# Reading a minibinder interface, swap by swap

A leucine projects from one of the target's helices, offering a greasy patch in a site otherwise rich in polar and charged residues. The target is an HTH gntR-type domain-containing protein from Actinomycetota, and the binder is a helical miniprotein of 68 residues.

Target sequence (possibly a single domain): MVITVDKLSETPLYLQLRAQVIAGIAAGELRPGDPLPSVRSLAEDLGINLHTVNKAYATLRDEGYVIMLGRRGAYVADAPADPAAGMDEAALDEELGRLAVEFKASGGTRAAFVEAALRAASDLPEGA

Starting binder: SEYEEKFEEALEWFREELEKSKSDETIENQIDFYFGEFEDDEDDPEVRELAIKYANRFRELLEERKQQ

Computed backbone of the complex, before any changes:
Amino acid sequence: MVITVDKLSETPLYLQLRAQVIAGIAAGELRPGDPLPSVRSLAEDLGINLHTVNKAYATLRDEGYVIMLGRRGAYVADAPADPAAGMDEAALDEELGRLAVEFKASGGTRAAFVEAALRAASDLPEGA
Amino acid sequence: SEYEEKFEEALEWFREELEKSKSDETIENQIDFYFGEFEDDEDDPEVRELAIKYANRFRELLEERKQQ
Repeated sequence: MVITVDKLSETPLYLQLRAQVIAGIAAGELRPGDPLPSVRSLAEDLGINLHTVNKAYATLRDEGYVIMLGRRGAYVADAPADPAAGMDEAALDEELGRLAVEFKASGGTRAAFVEAALRAASDLPEGA
Repeated sequence: SEYEEKFEEALEWFREELEKSKSDETIENQIDFYFGEFEDDEDDPEVRELAIKYANRFRELLEERKQQ
């Protein structure tokens, strides 16, 4: 898994890091128990502030995607994410409803929304 | 130094984290994870000494919370 940042993006760098770790988990590239780089190493490799990396890792820990074992480092969490911290089916339904309303209000159609959802799902690994 | 500013930013962030409902163990693991590599830096004694100073400052803040 390769992590990159877009320093020109309006998205905060710590959220970009968070998103890439989550994408790696969804793709099966990061598996439970896999080690993650140290704050120092990742910040140096990306040329970004230590605090940015620290904030990303703390956010991922709080959301249940990462565990920190002190000096032993940070690892991908073993168990399913805490339902309150992760995205269960009810949370998915709520977010899809919000997006559909916003899309429609912006001139989108029902058919276009459904097609966009199908494209998004097709980017996910099969089965896993 | 460059690390002085970085560790000061971390201290400000850490004060905010202490006000949240995170367990003492979670905070201890965060301190050790963030500072551990710096505290063990055999190649840069100045960075090592700064890291020890700031990590101990974080540990003191955690101890103050434990007394509440």

All structures and outcomes here are computed, and none comes from an experiment.

That leucine is target Leu50, met by binder helices 1 and 2. Helix 2 also sets Phe33 against target Val39, Tyr57 and Met68, while target Arg40, Arg61 and Arg71 pair with the binder's acids. Every swap is made in the binder, and each candidate is compared with the template, the best design so far.

## p.Asp32Trp and p.Glu39Tyr

What happens when two acids on helix 2 become aromatic?

Prediction: The candidate is predicted to bind worse, so the template stays. Both rings rest against target Arg71, but Glu39's salt bridge to it is gone, as is binder Glu17's to target Arg61. The added packing may not repay the lost charge pairing.

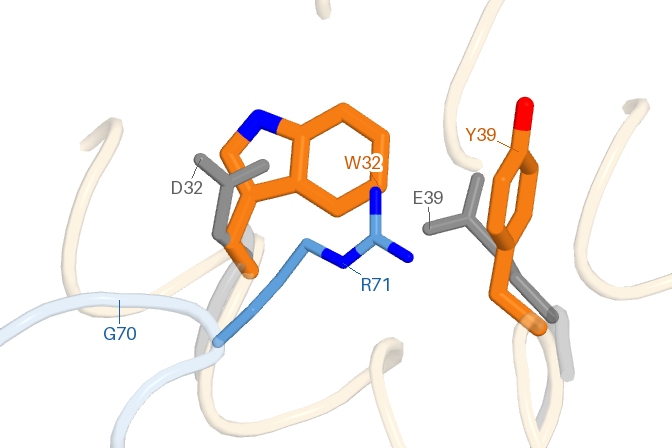
p.Asp32Trp and p.Glu39Tyr, with old side chains gray, new ones orange, and target Gly70 and Arg71 blue. Each close-up shows one of several predicted models, with close polar atoms joined by dashes; the text counts only contacts that most of the models share.

## p.Glu9Lys, p.Glu17Met, p.Lys22His and p.Asn29Phe

How do swaps spread over helix 1, the following loop and helix 2 fare?

Prediction: Predicted affinity falls sharply. In the template, Glu17 and Lys22 form salt bridges with target Arg61 and Asp62, respectively. Removing those charges may be costly, but the candidate has no reliable bound structure to inspect.

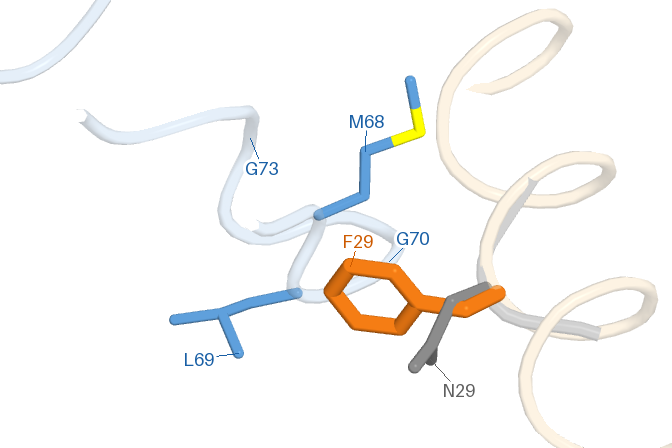
p.Asn29Phe, overlaid on the template's pose beside target Met68, Leu69 and Gly70.

## p.Gln30Pro, p.Gly36Glu, p.Glu37Thr and p.Phe38Ile

What if helix 2 takes a proline, an acid and two branched residues?

Prediction: The combination is computed to be strongly unfavorable, and its placement is uncertain. Proline cannot reproduce Gln30's hydrogen bonds to target Asn54 and Arg61. It also tends to break helices, making it a plausible culprit among several.

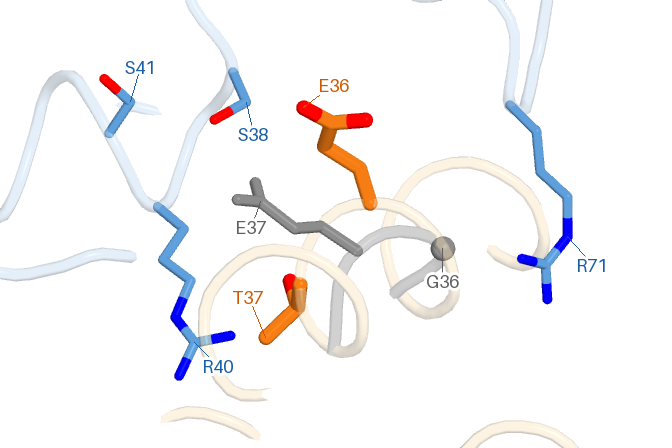
p.Gly36Glu and p.Glu37Thr, overlaid near target Ser38, Arg40 and Arg71.

## p.Glu17Leu, p.Gln30His, p.Phe33Tyr and p.Asp40Asn

Suppose two acids go, a histidine arrives and Phe33 gains a hydroxyl: what follows?

Prediction: These swaps are predicted to diminish binding greatly. No dependable pose emerges. The hydroxyl may crowd Phe33's largely nonpolar pocket, and asparagine lacks the charge for Asp40's salt bridge to target Arg71.

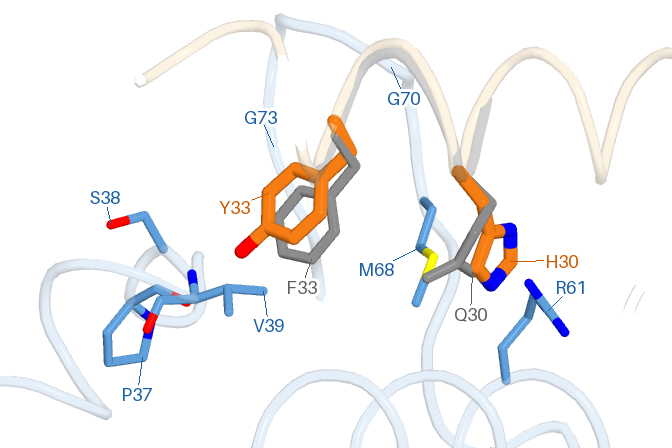
p.Phe33Tyr and p.Gln30His, overlaid near target Val39, Arg61 and Met68.

## p.Gly36Lys and p.Glu37Asp

What comes of giving position 36 a side chain while shortening its neighbor?

Prediction: Predicted affinity rises, and this candidate becomes the template. Lys36 lies against target Arg71, replacing glycine's backbone hydrogen bond. Asp37 keeps the hydrogen bond to target Ser38, while the salt bridge with target Arg40 passes from binder Asp41 to Glu42. Lysine may steady the helix better than glycine, although neither swap is tested alone.

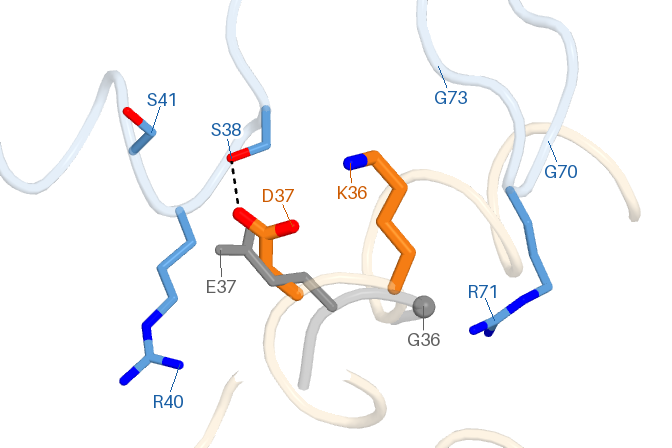
p.Glu37Asp and p.Gly36Lys beside target Ser38, Arg40 and Arg71.

## p.Gln30Tyr and p.Tyr34His

What if helix 2 gains a tyrosine and, a turn later, trades one for histidine?

Prediction: The predicted effect is strongly negative, with no trustworthy pose. Gln30's hydrogen bonds to target Asn54 and Arg61 may be hard for a bulky ring to match. Histidine also offers less nonpolar surface where Tyr34 meets target Val39 and Leu50.

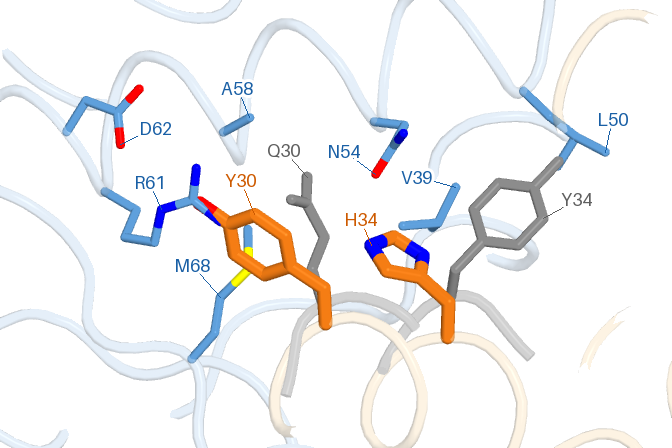
p.Tyr34His and p.Gln30Tyr, overlaid near target Leu50, Asn54 and Arg61.

## p.Ile27Leu and p.Glu42Asp

How do two conservative swaps, in helix 2 and the next loop, play out?

Prediction: The pair is computed to be favorable and is carried forward. Position 27 has no lasting target contact before or after, and Asp42 gives up Glu42's salt bridge to target Arg40. Elsewhere, binder Asp37 gains a backbone hydrogen bond with that arginine and Asn29 reaches target Met68, though Tyr34 leaves target Leu50. The benefit may therefore be indirect, through how helix 2 sits.

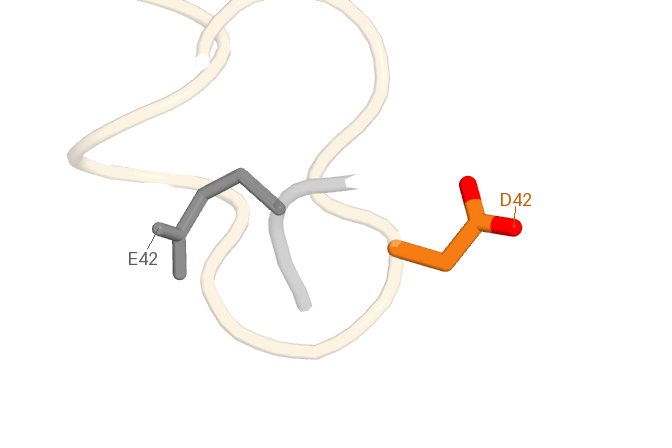
p.Glu42Asp, with the old binder laid onto the new pose and no target residue near enough to draw.

## p.Lys22Leu, p.Asp32Glu, p.Phe33Met and p.Asp41Ala

What does methionine at position 33 do alongside three swaps of charged residues?

Prediction: This candidate is predicted to bind far worse and cannot be placed reliably. Flexible methionine may fill the pocket less well than Phe33's flat ring. The charges pairing Lys22 with target Asp62 and, in this template, Asp41 with target Arg40 also disappear.

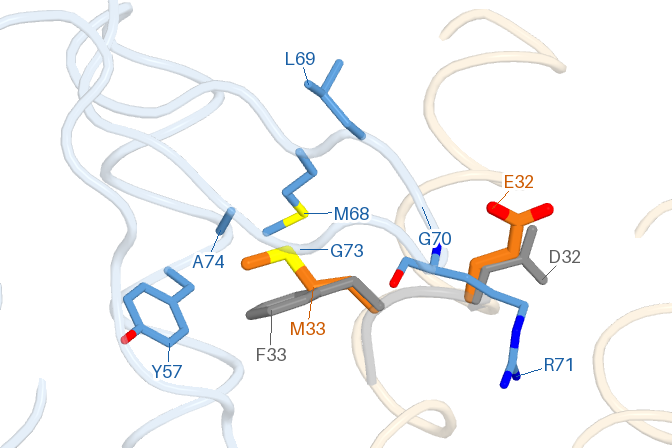
p.Phe33Met and p.Asp32Glu, overlaid near target Tyr57, Met68 and Arg71.

## p.Tyr3Glu, p.Glu9Tyr, p.Asp32Glu and p.Phe33Trp

What if positions 32 and 33 both grow while helix 1 exchanges a ring and an acid?

Prediction: Predicted affinity falls steeply, leaving the pose unresolved. Tryptophan may be too large for Phe33's place against target Gly70, Gly73 and Ala74. Glutamate is also an unlikely substitute for Tyr3 against target Leu50.

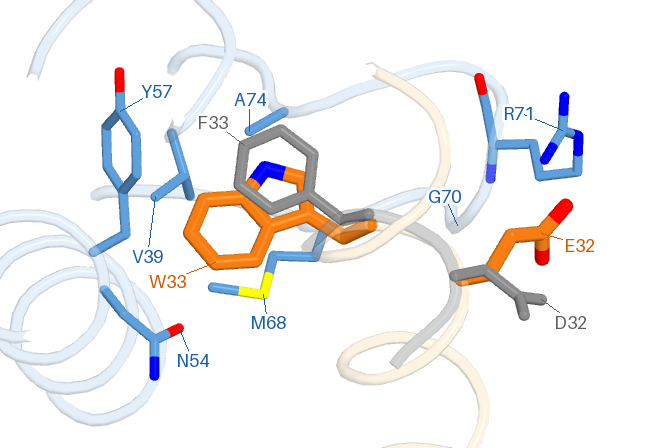
p.Phe33Trp and p.Asp32Glu, overlaid near target Val39, Tyr57 and Met68.

## p.Lys6Gln, p.Glu9Lys, p.Ala10Ser and p.Arg59Tyr

How does the binder respond to three swaps on helix 1 and one on helix 3?

Prediction: The set is predicted to boost binding, and all four swaps enter the template. Gln6 retains Lys6's contact with target Leu50, hydrogen-bonds to that leucine's backbone and meets target Asn49. Lys9 leans on target His51 as Glu9 does, Ser10 only grazes the target, and position 59 still has no steady contact.

Binder Phe7 and Tyr34 also close in on target Leu50, and Tyr3 hydrogen-bonds to target Glu44. Better enclosure of the leucine plausibly explains the gain, but no single swap can claim it.

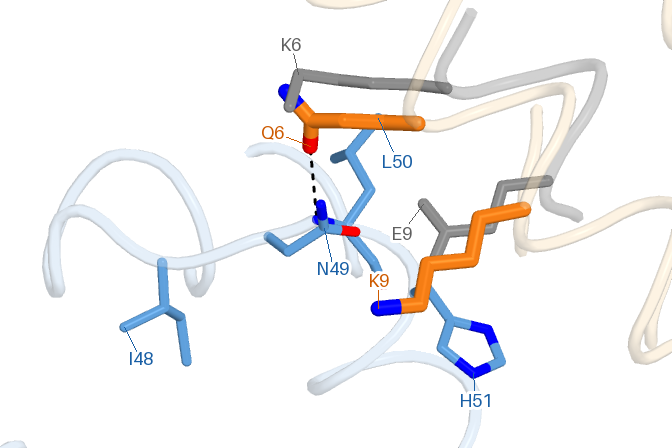
p.Lys6Gln and p.Glu9Lys beside target Asn49, Leu50 and His51.

## p.Trp13Thr, p.Tyr34Asn, p.Phe38Glu and p.Asp41Ser

What happens when three aromatics turn polar and a loop acid becomes serine?

Prediction: The predicted effect is heavily negative, and no convincing complex forms. The template's Trp13 covers target His51 and Ala58, while Tyr34 and Phe38 cover target Leu50. Removing these rings together probably sacrifices much of the buried surface.

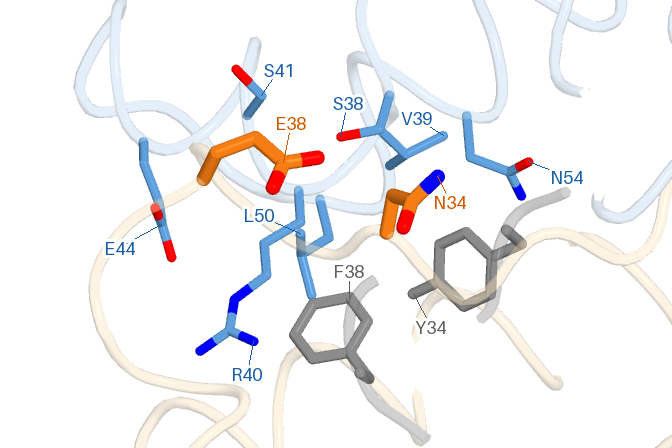
p.Phe38Glu and p.Tyr34Asn, overlaid near target Arg40, Leu50 and Asn54.

## p.Asn29Leu and p.Lys36Ala

What if two polar residues on helix 2 become nonpolar?

Prediction: Predicted affinity falls, and the template stands. Leu29 keeps Asn29's contacts with target Leu69 and Gly70 but loses Met68. Ala36 still touches target Arg71 but, unlike lysine, misses Gly73. Binder Gln30 also loses its hydrogen bond to target Asn54, suggesting a looser fit.

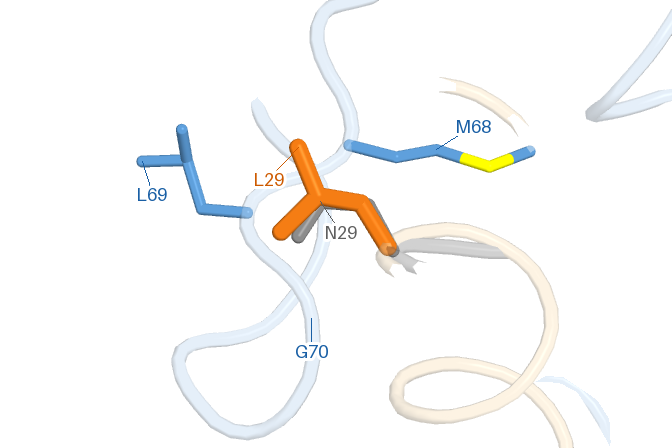
p.Asn29Leu beside target Met68, Leu69 and Gly70.

## p.Lys22His and p.Phe38Met

How do a loop histidine and a methionine late in helix 2 fare?

Prediction: Together they are computed to be highly unfavorable. Lys22 engages target Arg61 and Asp62, and Phe38 engages target Arg40 and Leu50, but neither replacement holds a steady contact. Hydrogen bonds to target Glu44 and Asn54 vanish too, so the disturbance appears to spread across the interface.

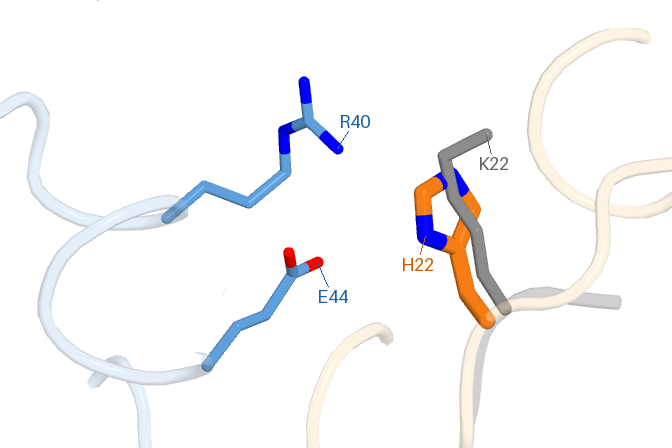
p.Lys22His, with the old binder laid onto the new pose and target Arg40 and Glu44 drawn.

## p.Lys22Arg, p.Asp37His, p.Phe38Val and p.Glu39Asp

What results from reworking the end of helix 2 and placing arginine in the first loop?

Prediction: The candidate is predicted to bind much worse, with no settled pose. Positions 22 and 39 keep their charges, so suspicion falls more on Asp37's hydrogen bond to target Ser38 and Phe38's reach to target Leu50, which the replacements may not preserve.

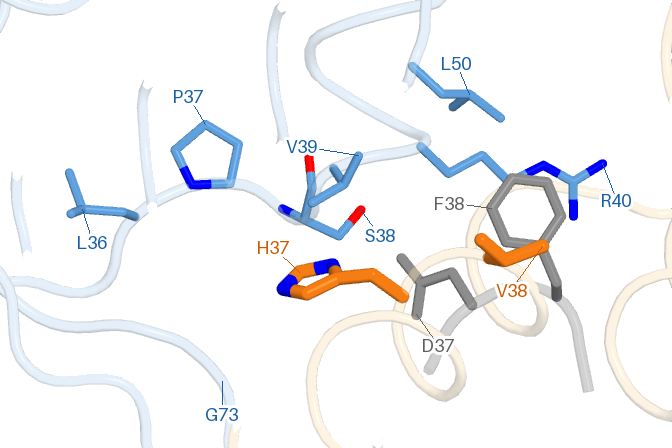
p.Asp37His and p.Phe38Val, overlaid near target Ser38, Arg40 and Leu50.

## p.Asp32Ile and p.Phe38Gln

What if position 32 turns nonpolar while position 38 turns polar?

Prediction: The exchange is predicted to diminish binding severely, and the bound arrangement is unclear. Glutamine probably cannot replace Phe38's ring against target Arg40 and Leu50, while isoleucine removes an acid from beside target Arg71.

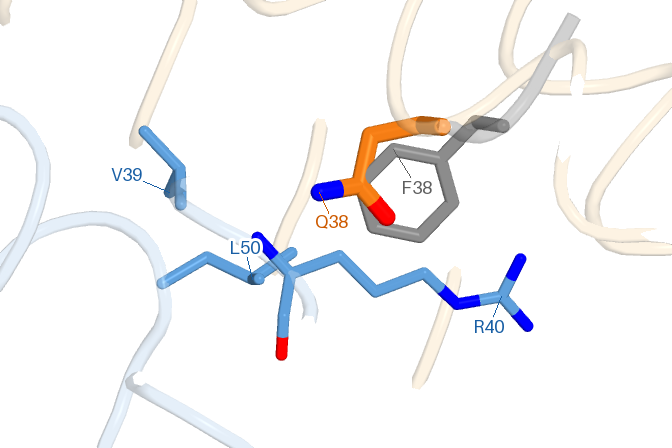
p.Phe38Gln, overlaid near target Val39, Arg40 and Leu50.

## p.Phe33Arg and p.Tyr34Trp

How do a positive charge and a larger ring behave in the middle of helix 2?

Prediction: Predicted affinity falls a long way. Without a credible pose the cause is conjecture, but arginine would bring charge into Phe33's mostly nonpolar pocket, and tryptophan may crowd target Val39 and Leu50.

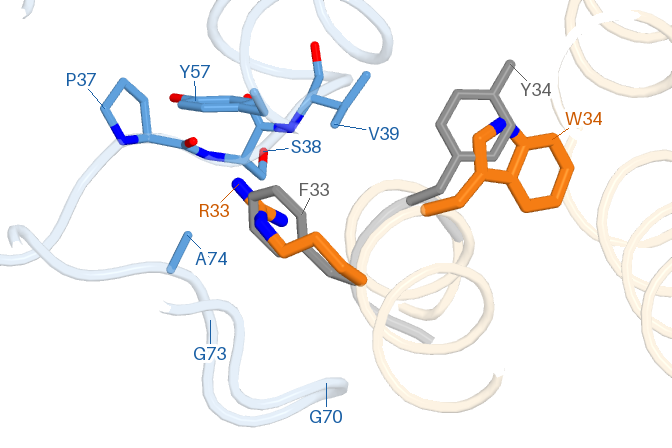
p.Phe33Arg and p.Tyr34Trp, overlaid near target Val39, Tyr57 and Ala74.

## p.Gln6Ser, p.Glu17Asp, p.Phe33Val and p.Lys36Pro

What follows when three side chains shrink and position 36 becomes proline?

Prediction: The set is computed to be very unfavorable and finds no definite placement. Valine probably underfills Phe33's pocket, serine may fall short of the target Leu50 backbone that Gln6 reaches, and proline could distort helix 2.

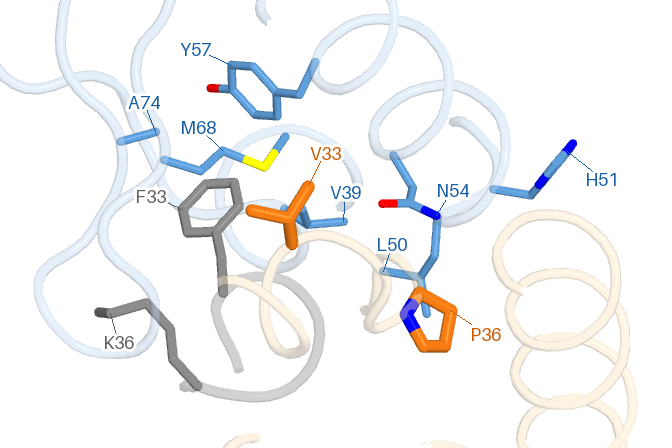
p.Phe33Val and p.Lys36Pro, overlaid near target Val39, Tyr57 and Met68.

## p.Phe7Asp, p.Tyr34Asn, p.Asp37Glu and p.Glu39Asp

What if two rings become small polar groups and two acids change length?

Prediction: The predicted effect is large and negative, and the new contacts cannot be read with confidence. Phe7 and Tyr34 both shelter target Leu50 in the template, a job that aspartate and asparagine probably do poorly.

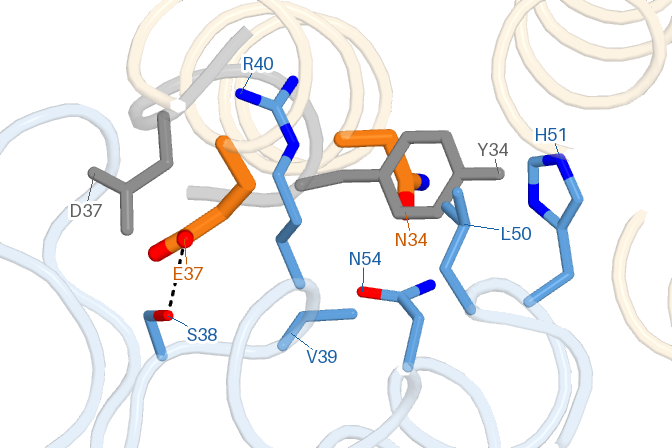
p.Tyr34Asn and p.Asp37Glu with target Ser38, Arg40 and Leu50.

## p.Tyr3Arg and p.Tyr34Asp

What happens when two tyrosines give way to opposite charges?

Prediction: This candidate is predicted to bind far worse, without a well-defined pose. Both tyrosines touch target Leu50. Arginine could in principle pair with target Glu44, but burying aspartate beside target Val39 and Leu50 would likely be expensive.

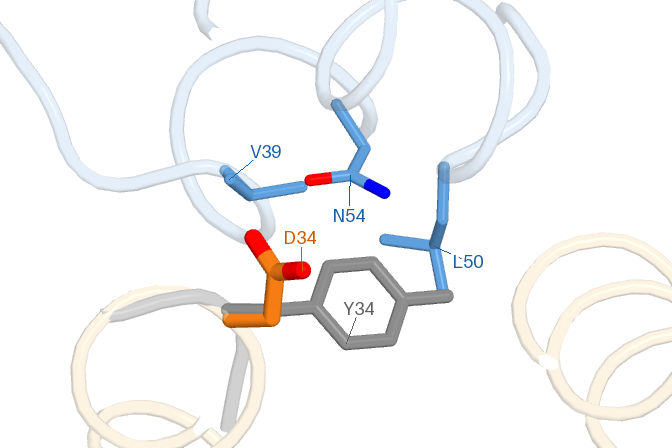
p.Tyr34Asp, overlaid near target Val39, Leu50 and Asn54.

## The resulting design

The best design overall is: SEYEEQFEKSLEWFREELEKSKSDETLENQIDFYFKDFEDDDDDPEVRELAIKYANRFYELLEERKQQ

It carries p.Lys6Gln, p.Glu9Lys, p.Ala10Ser, p.Ile27Leu, p.Gly36Lys, p.Glu37Asp, p.Glu42Asp and p.Arg59Tyr. It is predicted to bind far better than the starting binder, and its interface is modelled with confidence.

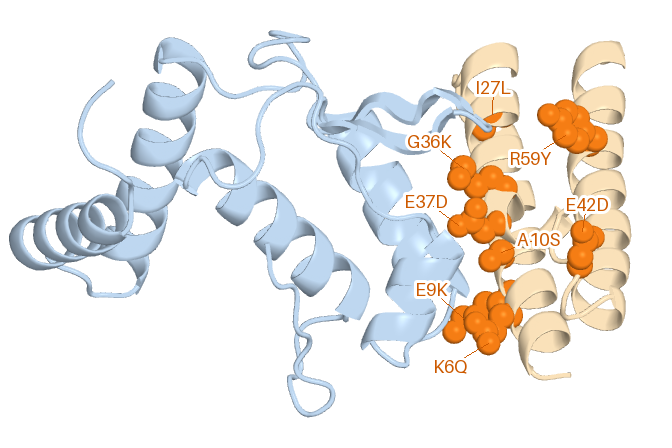
The final complex, with the target pale blue, the binder pale orange and side chains that differ from the start as orange spheres.

## What this target wants

The predictions favor an aromatic core on binder helix 2: Phe33 in the pocket lined by target Val39, Tyr57 and Met68, with Tyr34 and Phe38 against target Leu50. Every candidate altering one of these rings is predicted to bind far worse, even with another aromatic, although each also carries other swaps. Binder Tyr3, Gln6 and Phe7 complete the leucine's enclosure, and Trp13 covers target His51 and Ala58.

Around that core, the predictions favor matched polar groups: Gln30 hydrogen-bonding to target Asn54 and Arg61, and Asp37 to target Ser38. Binder Glu39 and Asp41 supply acids for target Arg71 and Arg40, and Lys22 supplies a base for target Asp62.

The computed gains come from grouped swaps at the rim or away from the contact surface, with the core left intact. The predictions argue against resizing or charging the core rings, putting proline in helix 2, and trading salt bridges for bulk.